# A helical minibinder against an FHA domain

The starting design was a 90-residue helical minibinder, modelled against an FHA domain-containing protein from Gammaproteobacteria.

Target sequence: MAEGSLCPILELRCQGKVLGRYSLEPFHSLSIGRDPGNPIVVNDPAISRHHAEIFTLSTQRRDVVIKDLGSTNGTRVRGQRIERQILEIGDVIQLGSHELVLVRS

Starting binder: HILTYAEQVAKVDEYIAEVTRMLDSGASGREVARVMLRKVAGNANVRALFIGYLRNLLKARGDESPELRRAIEEILRQVEEFDRRARAAQ

The two are predicted to dock like this:
């Protein structure tokens, strides 16, 4: 019997349009920023070159964490500017005119 | 027998619970590293995933206290050093 593990998906949106989807593997980290070397590139003048990172801490609890990397304009979740935040499925991370949405795959 | 990716992830989840319990009870990074090295020494893929966990743990909890930061850093240092030496011997 084959059994798959579903990874959370991050969906990048701008004004409702989906620009990309990214899988967050167990115990991995994805950086977010304007720099083309980031796994999640956000082409937005309000976004720092190395803006934030998102990572898993536990697969049983599905603890997905977003951490701001000292960005110029900050990272917002649920309307609040954050340094570090545990996310739930459905949470929206506001990044300038863009959004990252944590969805179930 | 060779572990699947899913089994490797499950092993690391078990180890996370043990690391958390030991750190919360005040065990030093050196004590935790000694215990965990015995568990991860035999499987490079499990060890790599565990290193990923430790890096993320440092990002998530390293600012709680200087003592916790030093403990996590020590565990990471010892496991990474072991991994480097083990890979060089192949």
């Amino acid at each position: 019997m084959a059994e798959g593990s579903l990874c959370p998906i991050l969906e990048l949106r701008c004004q409702g349009k989906v620009l990309g989807r990214y899988s967050l593997e167990p115990f991995h980290s994805l950086s977010i920023g304007r720099d083309p070397g980031n796994p999640i590139v956000v082409n937005d003048p309000a976004i720092s070159r190395h803006h934030a990172e998102i990572f898993t801490l536990s697969t049983q609890r599905r603890d997905v964490v977003i951490k701001d990397l000292g960005s110029t304009n900050g990272t917002r979740v649920r309307g609040q500017r954050i340094e570090r935040q545990i996310l739930e499925i459905g949470d929206v991370i506001q990044l300038g005119s863009h959004e990252l949405v944590l969805v179930r795959s | 027998h060779i572990l699947t990716y899913a089994e490797q992830v499950a092993k690391v989840d078990e180890y996370i619970a043990e690391v958390t319990r030991m750190l919360d009870s005040g065990a030093s990074g050196r004590e935790v590293a000694r215990v965990m090295l015995r568990k991860v020494a035999g499987n490079a893929n499990v060890r790599a995933l565990f290193i990923g966990y430790l890096r993320n743990l440092l990002k998530a909890r390293g600012d709680e206290s200087p003592e916790l930061r030093r403990a996590i850093e020590e565990i990471l240092r010892q496991v990474e050093e072991f991994d480097r030496r083990a890979r060089a011997a192949q």

The binder presented its first and third helices. Val9, Val12, Ile16, Leu49 and Tyr53 gathered around the target's loop residue Phe27, while Asp13 hydrogen-bonded to target Thr59. Further along helix 3, Asn56 bonded to the target's backbone, and Lys59 and Ala60 lay against its strands near Phe55.

All the structures and binding effects here are model predictions, and none is an experimental finding. Each mutant was compared with the best design so far, which we'll call the parent sequence.

## The edges of the interface

We begin with leucine in place of both Val9 and Lys11, and aspartate in place of Glu64. This mutant was predicted to bind more strongly and became the parent sequence. Leu9 kept target Pro26 and Thr59 but lost Phe27, and position 11 made no steady contact either way. The shorter Asp64 formed a salt bridge with target Arg84 that glutamate had not, a plausible source of the shared gain.

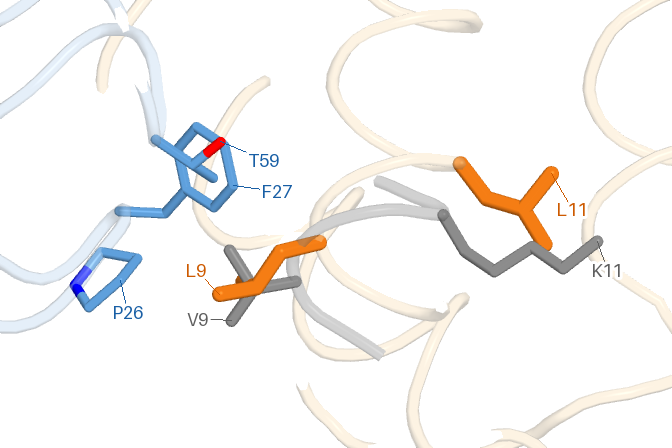
Leucines in place of Val9 and Lys11, with target Pro26, Phe27 and Thr59; close-ups show old side chains gray, new ones orange and target residues blue. Here and below, any dashes link polar atoms that lie close in one sampled model; only those that persist from model to model count as bonds in the text.

## Helix 3 along the strands

With phenylalanine in place of Tyr53, tryptophan in place of Lys59 and methionine in place of Ala60, predicted affinity fell sharply. The model could no longer place the binder reliably. Lys59 had formed a salt bridge with target Glu53 and a hydrogen bond to Ser29, and tryptophan has no charge to answer that glutamate.

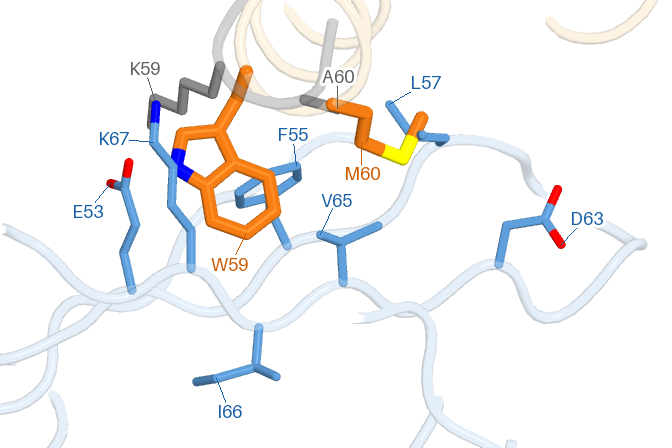
Tryptophan in place of Lys59 and methionine in place of Ala60, overlaid on the earlier pose near target Glu53, Phe55 and Leu57.

Glutamate in place of Tyr53, alanine in place of Lys59 and leucine in place of Ala60 appeared to compromise modelled binding severely. No dependable complex emerged. Alanine could not reach target Glu53, and glutamate put a charge where a ring had rested on target Phe27; either might have contributed.

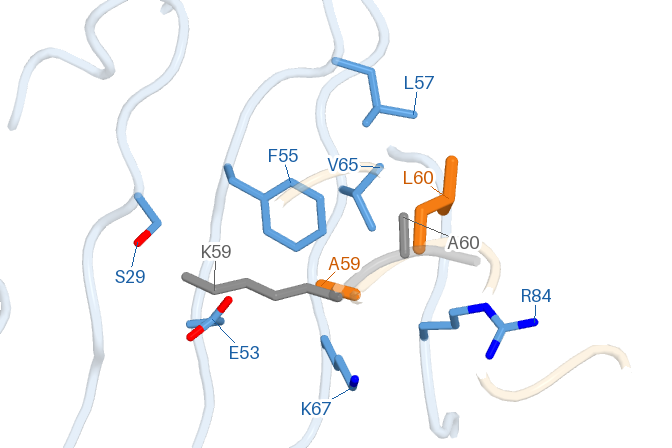
Alanine in place of Lys59 and leucine in place of Ala60, with target Ser29, Glu53, Phe55 and Leu57.

Given tyrosine in place of Lys59 and glutamine in place of Ala60, the binder was predicted to engage the target far worse, with an uncertain pose. The positive charge was gone, and a polar amide replaced the methyl group that had touched target Phe55 and Leu57.

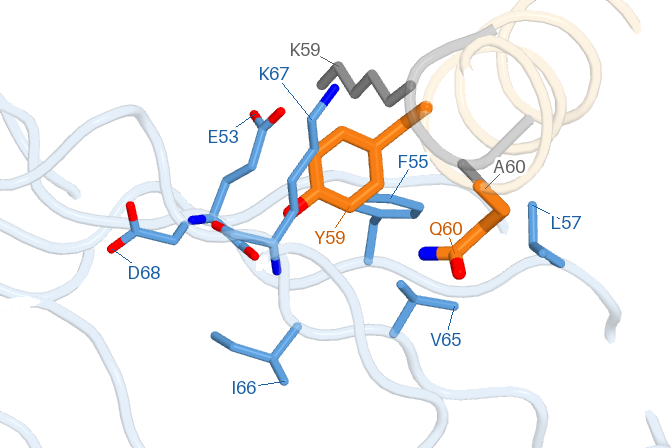
Tyrosine in place of Lys59 and glutamine in place of Ala60, superimposed on the earlier pose beside target Glu53, Phe55 and Leu57.

## Around the target's Phe27 loop

For valine in place of Leu9, proline in place of Ala48 and phenylalanine in place of Tyr53, the computed outlook was neutral, so the parent sequence stayed. Val9 regained target Phe27, and position 48 remained off the interface. Phe53 met Phe27 just as tyrosine had, suggesting that the hydroxyl was dispensable.

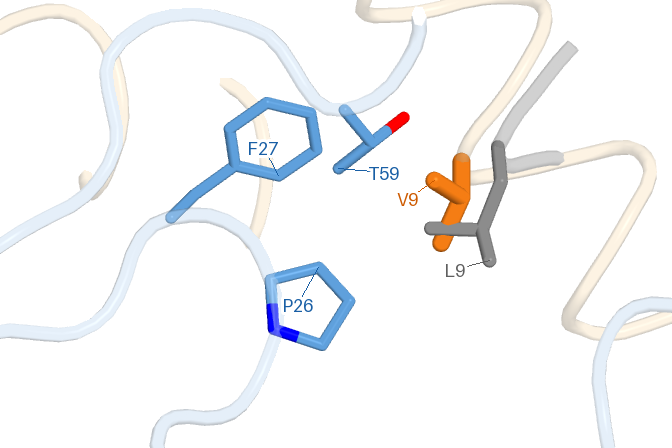
Valine in place of Leu9, with target Pro26, Phe27 and Thr59.

In silico, threonine in place of Asp13, phenylalanine in place of Asn56 and glutamate in place of Asp63 lowered affinity greatly. The binder found no convincing position. Asn56 had hydrogen-bonded to the backbone of target Phe27, His28 and Thr56, which a phenyl ring cannot do. However, Asp13's bonds to target Thr59 and Asp63's salt bridge with target Arg84 were also at stake.

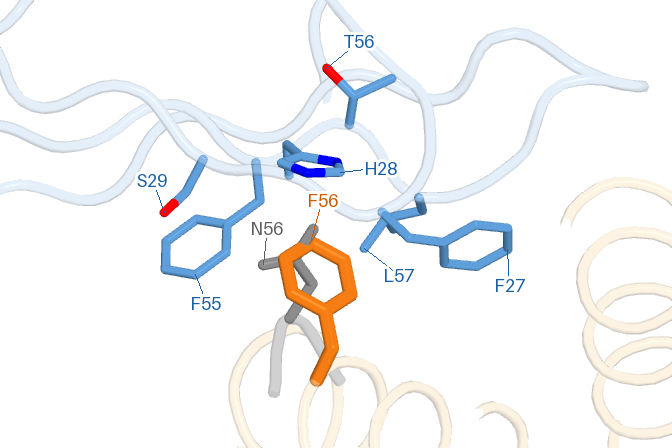
Phenylalanine in place of Asn56, with target Phe27, His28, Phe55 and Thr56.

Next came glycine in place of Ile16 and phenylalanine in place of Tyr53. This mutant was predicted to bind more strongly, and both mutations were carried forward. Phe53 stayed on target Phe27 while Gly16 let go of it; meanwhile Leu9 reached Phe27 and Asp13 touched target Ser58. Removing bulk perhaps let helix 1 settle differently, although the contacts don't establish why that helped.

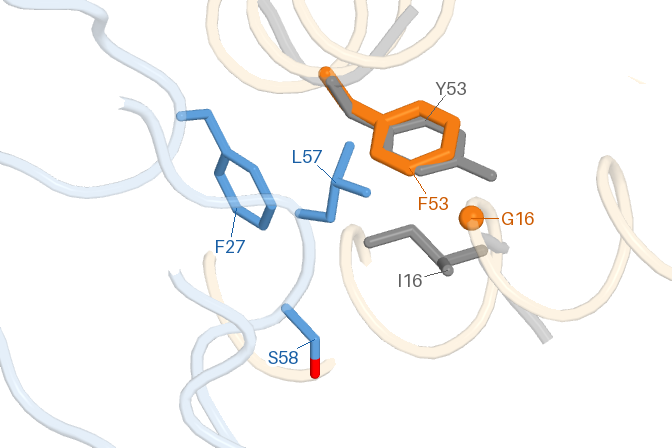
Phenylalanine in place of Tyr53 and glycine in place of Ile16, with target Phe27, Leu57 and Ser58.

## Charged and aromatic contacts of helix 3

Following tyrosine in place of Ala10 and glutamine in place of both Lys59 and Asp64, predicted affinity dropped steeply. Tyr10 leaned on target Gln60, and Gln59 kept target Phe55 and hydrogen-bonded to Lys67. But the salt bridges to target Glu53 and Arg84 both disappeared, and neutral contacts apparently could not compensate.

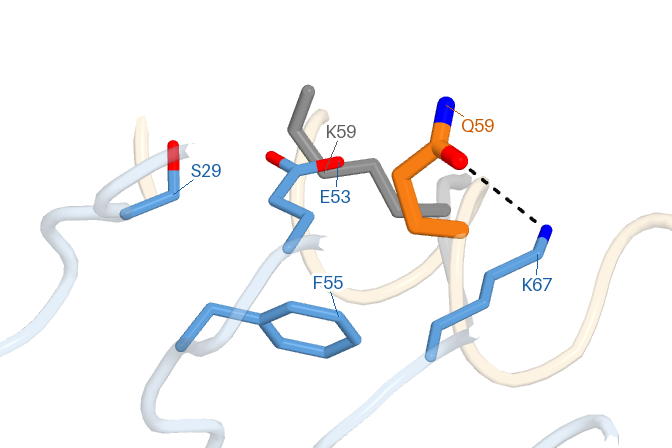
Glutamine in place of Lys59, with target Ser29, Glu53, Phe55 and Lys67.

Tyrosine in place of Phe53, together with phenylalanine in place of Arg61, appeared neutral in the model and was not kept. Either ring at 53 sat against target Phe27. Phe61 picked up target Leu57 and Arg84, but Ala60 lost Leu57, so this may have been an even trade.

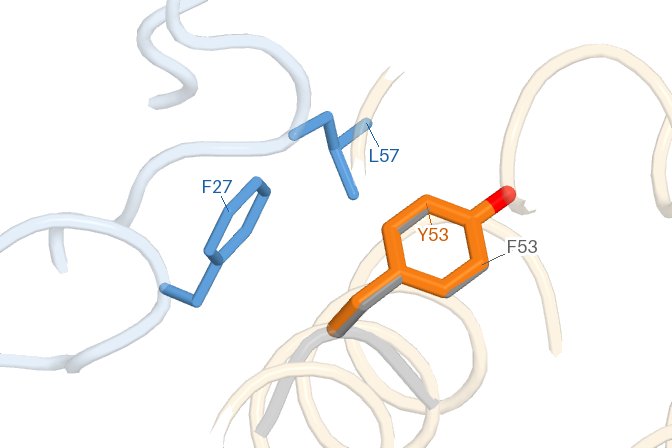
Tyrosine in place of Phe53, with target Phe27 and Leu57.

With threonine in place of Leu49, arginine in place of Asn56 and isoleucine in place of Ala60, the target was expected to be engaged much more poorly. The docking became unreliable. Arginine was probably too long to reproduce the asparagine's backbone bonds, and threonine offered target Phe27 less hydrophobic surface than leucine had.

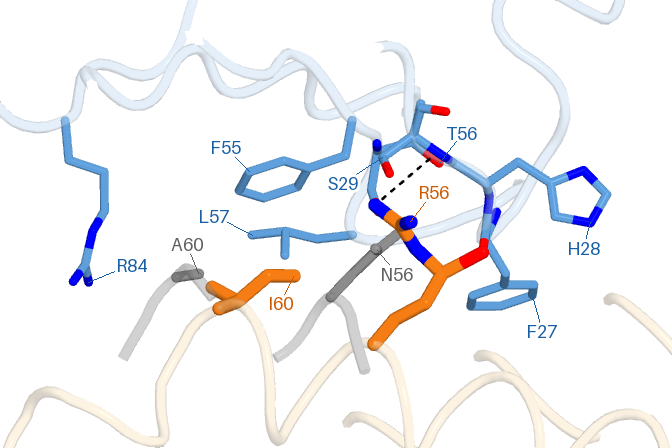
Arginine in place of Asn56 and isoleucine in place of Ala60, with target Phe27, His28, Phe55 and Leu57.

The predicted outlook for leucine in place of Tyr5, phenylalanine in place of Leu9 and aspartate in place of Asn56 was strongly negative, again without a trustworthy pose. Aspartate matches asparagine in size but cannot donate hydrogen bonds to backbone carbonyls. That could explain the loss, though the two mutations near target Pro26 may share the blame.

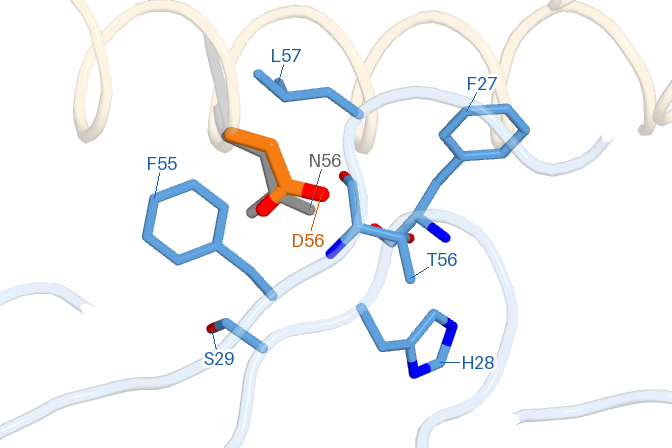
Aspartate in place of Asn56, laid onto the earlier pose by target Phe27, His28 and Thr56.

Glutamate in place of Gly52 and phenylalanine in place of Lys59 reduced computed affinity substantially. Phe59 still lay against target Glu53 and Phe55, but without the salt bridge. Glu52 pressed onto target Phe27, where glycine had only grazed it, while Leu49 lost Phe27 and Asp13 lost target Gln60. Both crowding and the missing charge were plausible causes.

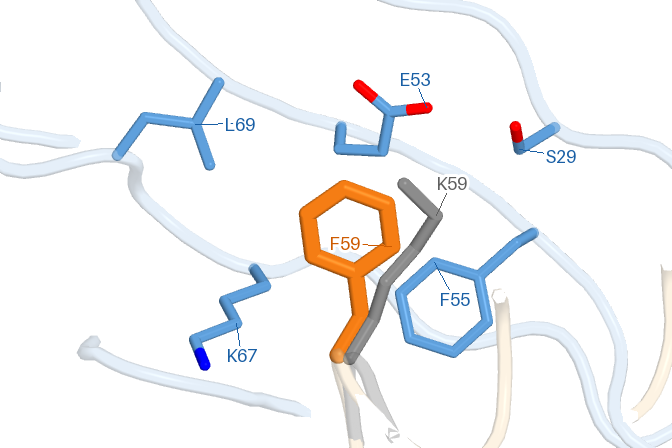
Phenylalanine in place of Lys59, with target Ser29, Glu53, Phe55 and Lys67.

Now consider valine in place of Leu9, arginine in place of Glu31 and tyrosine in place of Ala60. This mutant was predicted to bind more strongly and became the parent sequence. Alanine had touched target Phe55 and Leu57; Tyr60 also covered Val65, Ile86 and Arg84, keeping the backbone bond to Arg84. Val9 exchanged target Phe27 for Thr59, Tyr5 settled on target Pro26, and position 31 stayed out of contact. The broad ring on a largely hydrophobic patch was the likeliest contributor, though it was not tested alone.

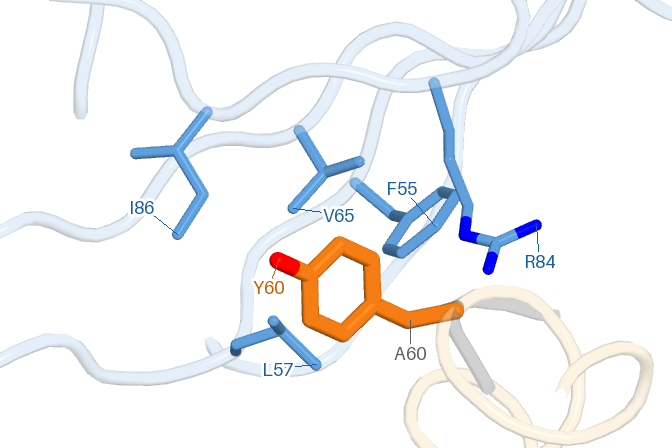
Tyrosine in place of Ala60, with target Phe55, Leu57, Val65, Arg84 and Ile86.

## The hydrogen-bonding positions

With tyrosine in place of both Asp13 and Leu49, predicted affinity decreased markedly. Tyr49 still touched target Phe27, but Tyr13 gave up the aspartate's hydrogen bonds to target Thr59 and Gln60, lying against Phe27, Ser58 and Arg62 instead. The binder shifted, and Asn56 lost its bond to Phe27, suggesting that the added bulk disturbed the fit.

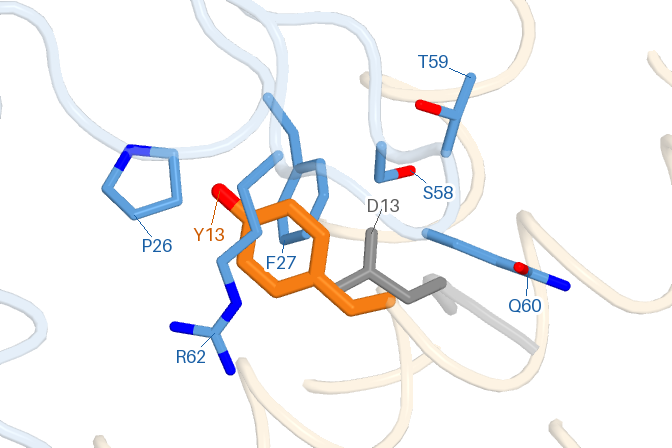
Tyrosine in place of Asp13, with target Phe27, Ser58, Thr59, Gln60 and Arg62.

Asparagine in place of Asp13, with valine in place of Ala27, appeared to weaken modelled binding. The binder's position 27 made no steady contact. Asn13 kept the bonds to target Thr59 but not to the Gln60 backbone, perhaps because an amide accepts hydrogen bonds less well than a carboxylate. Asn56 also lost its bond to target Phe27, and Tyr5 left target Pro26.

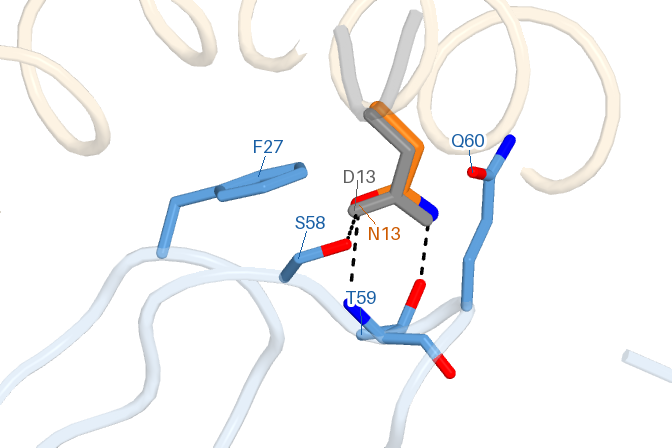
Asparagine in place of Asp13, with target Phe27, Ser58, Thr59 and Gln60.

With threonine in place of both Asn56 and Asp64, and tryptophan in place of Lys59, the target was predicted to be engaged far worse. The model settled on no credible arrangement. The amide that bonded to the target's backbone and the partners of target Glu53 and Arg84 had gone together, so their effects could not be separated.

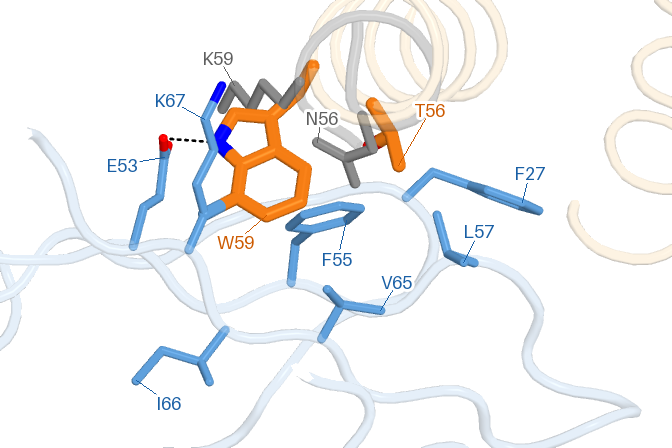
Tryptophan in place of Lys59 and threonine in place of Asn56, with target Phe27, Glu53, Phe55 and Lys67.

## The whole interface

The best design was the mutant that introduced Tyr60. It carried Leu11, Gly16, Arg31, Phe53, Tyr60 and Asp64, with valine restored at position 9. Its interface was confidently modelled, and its predicted binding was far better than the starting design's.

Final binder: HILTYAEQVALVDEYGAEVTRMLDSGASGRRVARVMLRKVAGNANVRALFIGFLRNLLKYRGDDSPELRRAIEEILRQVEEFDRRARAAQ

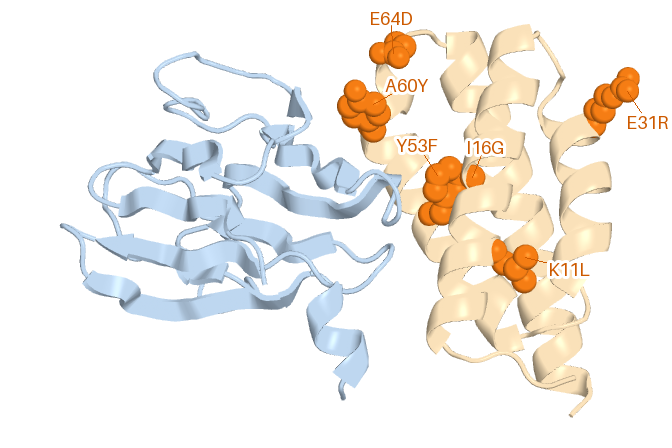
The final complex, with the target pale blue, the binder pale orange and side chains differing from the start as orange spheres.

So what does this target want? The predictions favored three polar anchors on the binder: Asp13 for the target's Thr59 and Gln60, Asn56 for the backbone of Phe27, His28 and Thr56, and Lys59 for Glu53 and Ser29. Every mutant that replaced one fared worse, though always with other mutations present. Nearby, the binder's Asp63 and Asp64 paired with target Lys67 and Arg84.

Around these, the predictions favored hydrophobic cover: Tyr5 and a valine or leucine at 9 on target Pro26; Val12, Leu49 and either phenylalanine or tyrosine at 53 around target Phe27; and Tyr60 across the Phe55 patch. Other large residues at 60 appeared only alongside a lost anchor, so they remain open. The predictions argued against crowding target Phe27, removing the salt bridges, or trading an anchor for bulk or even for a close chemical relative.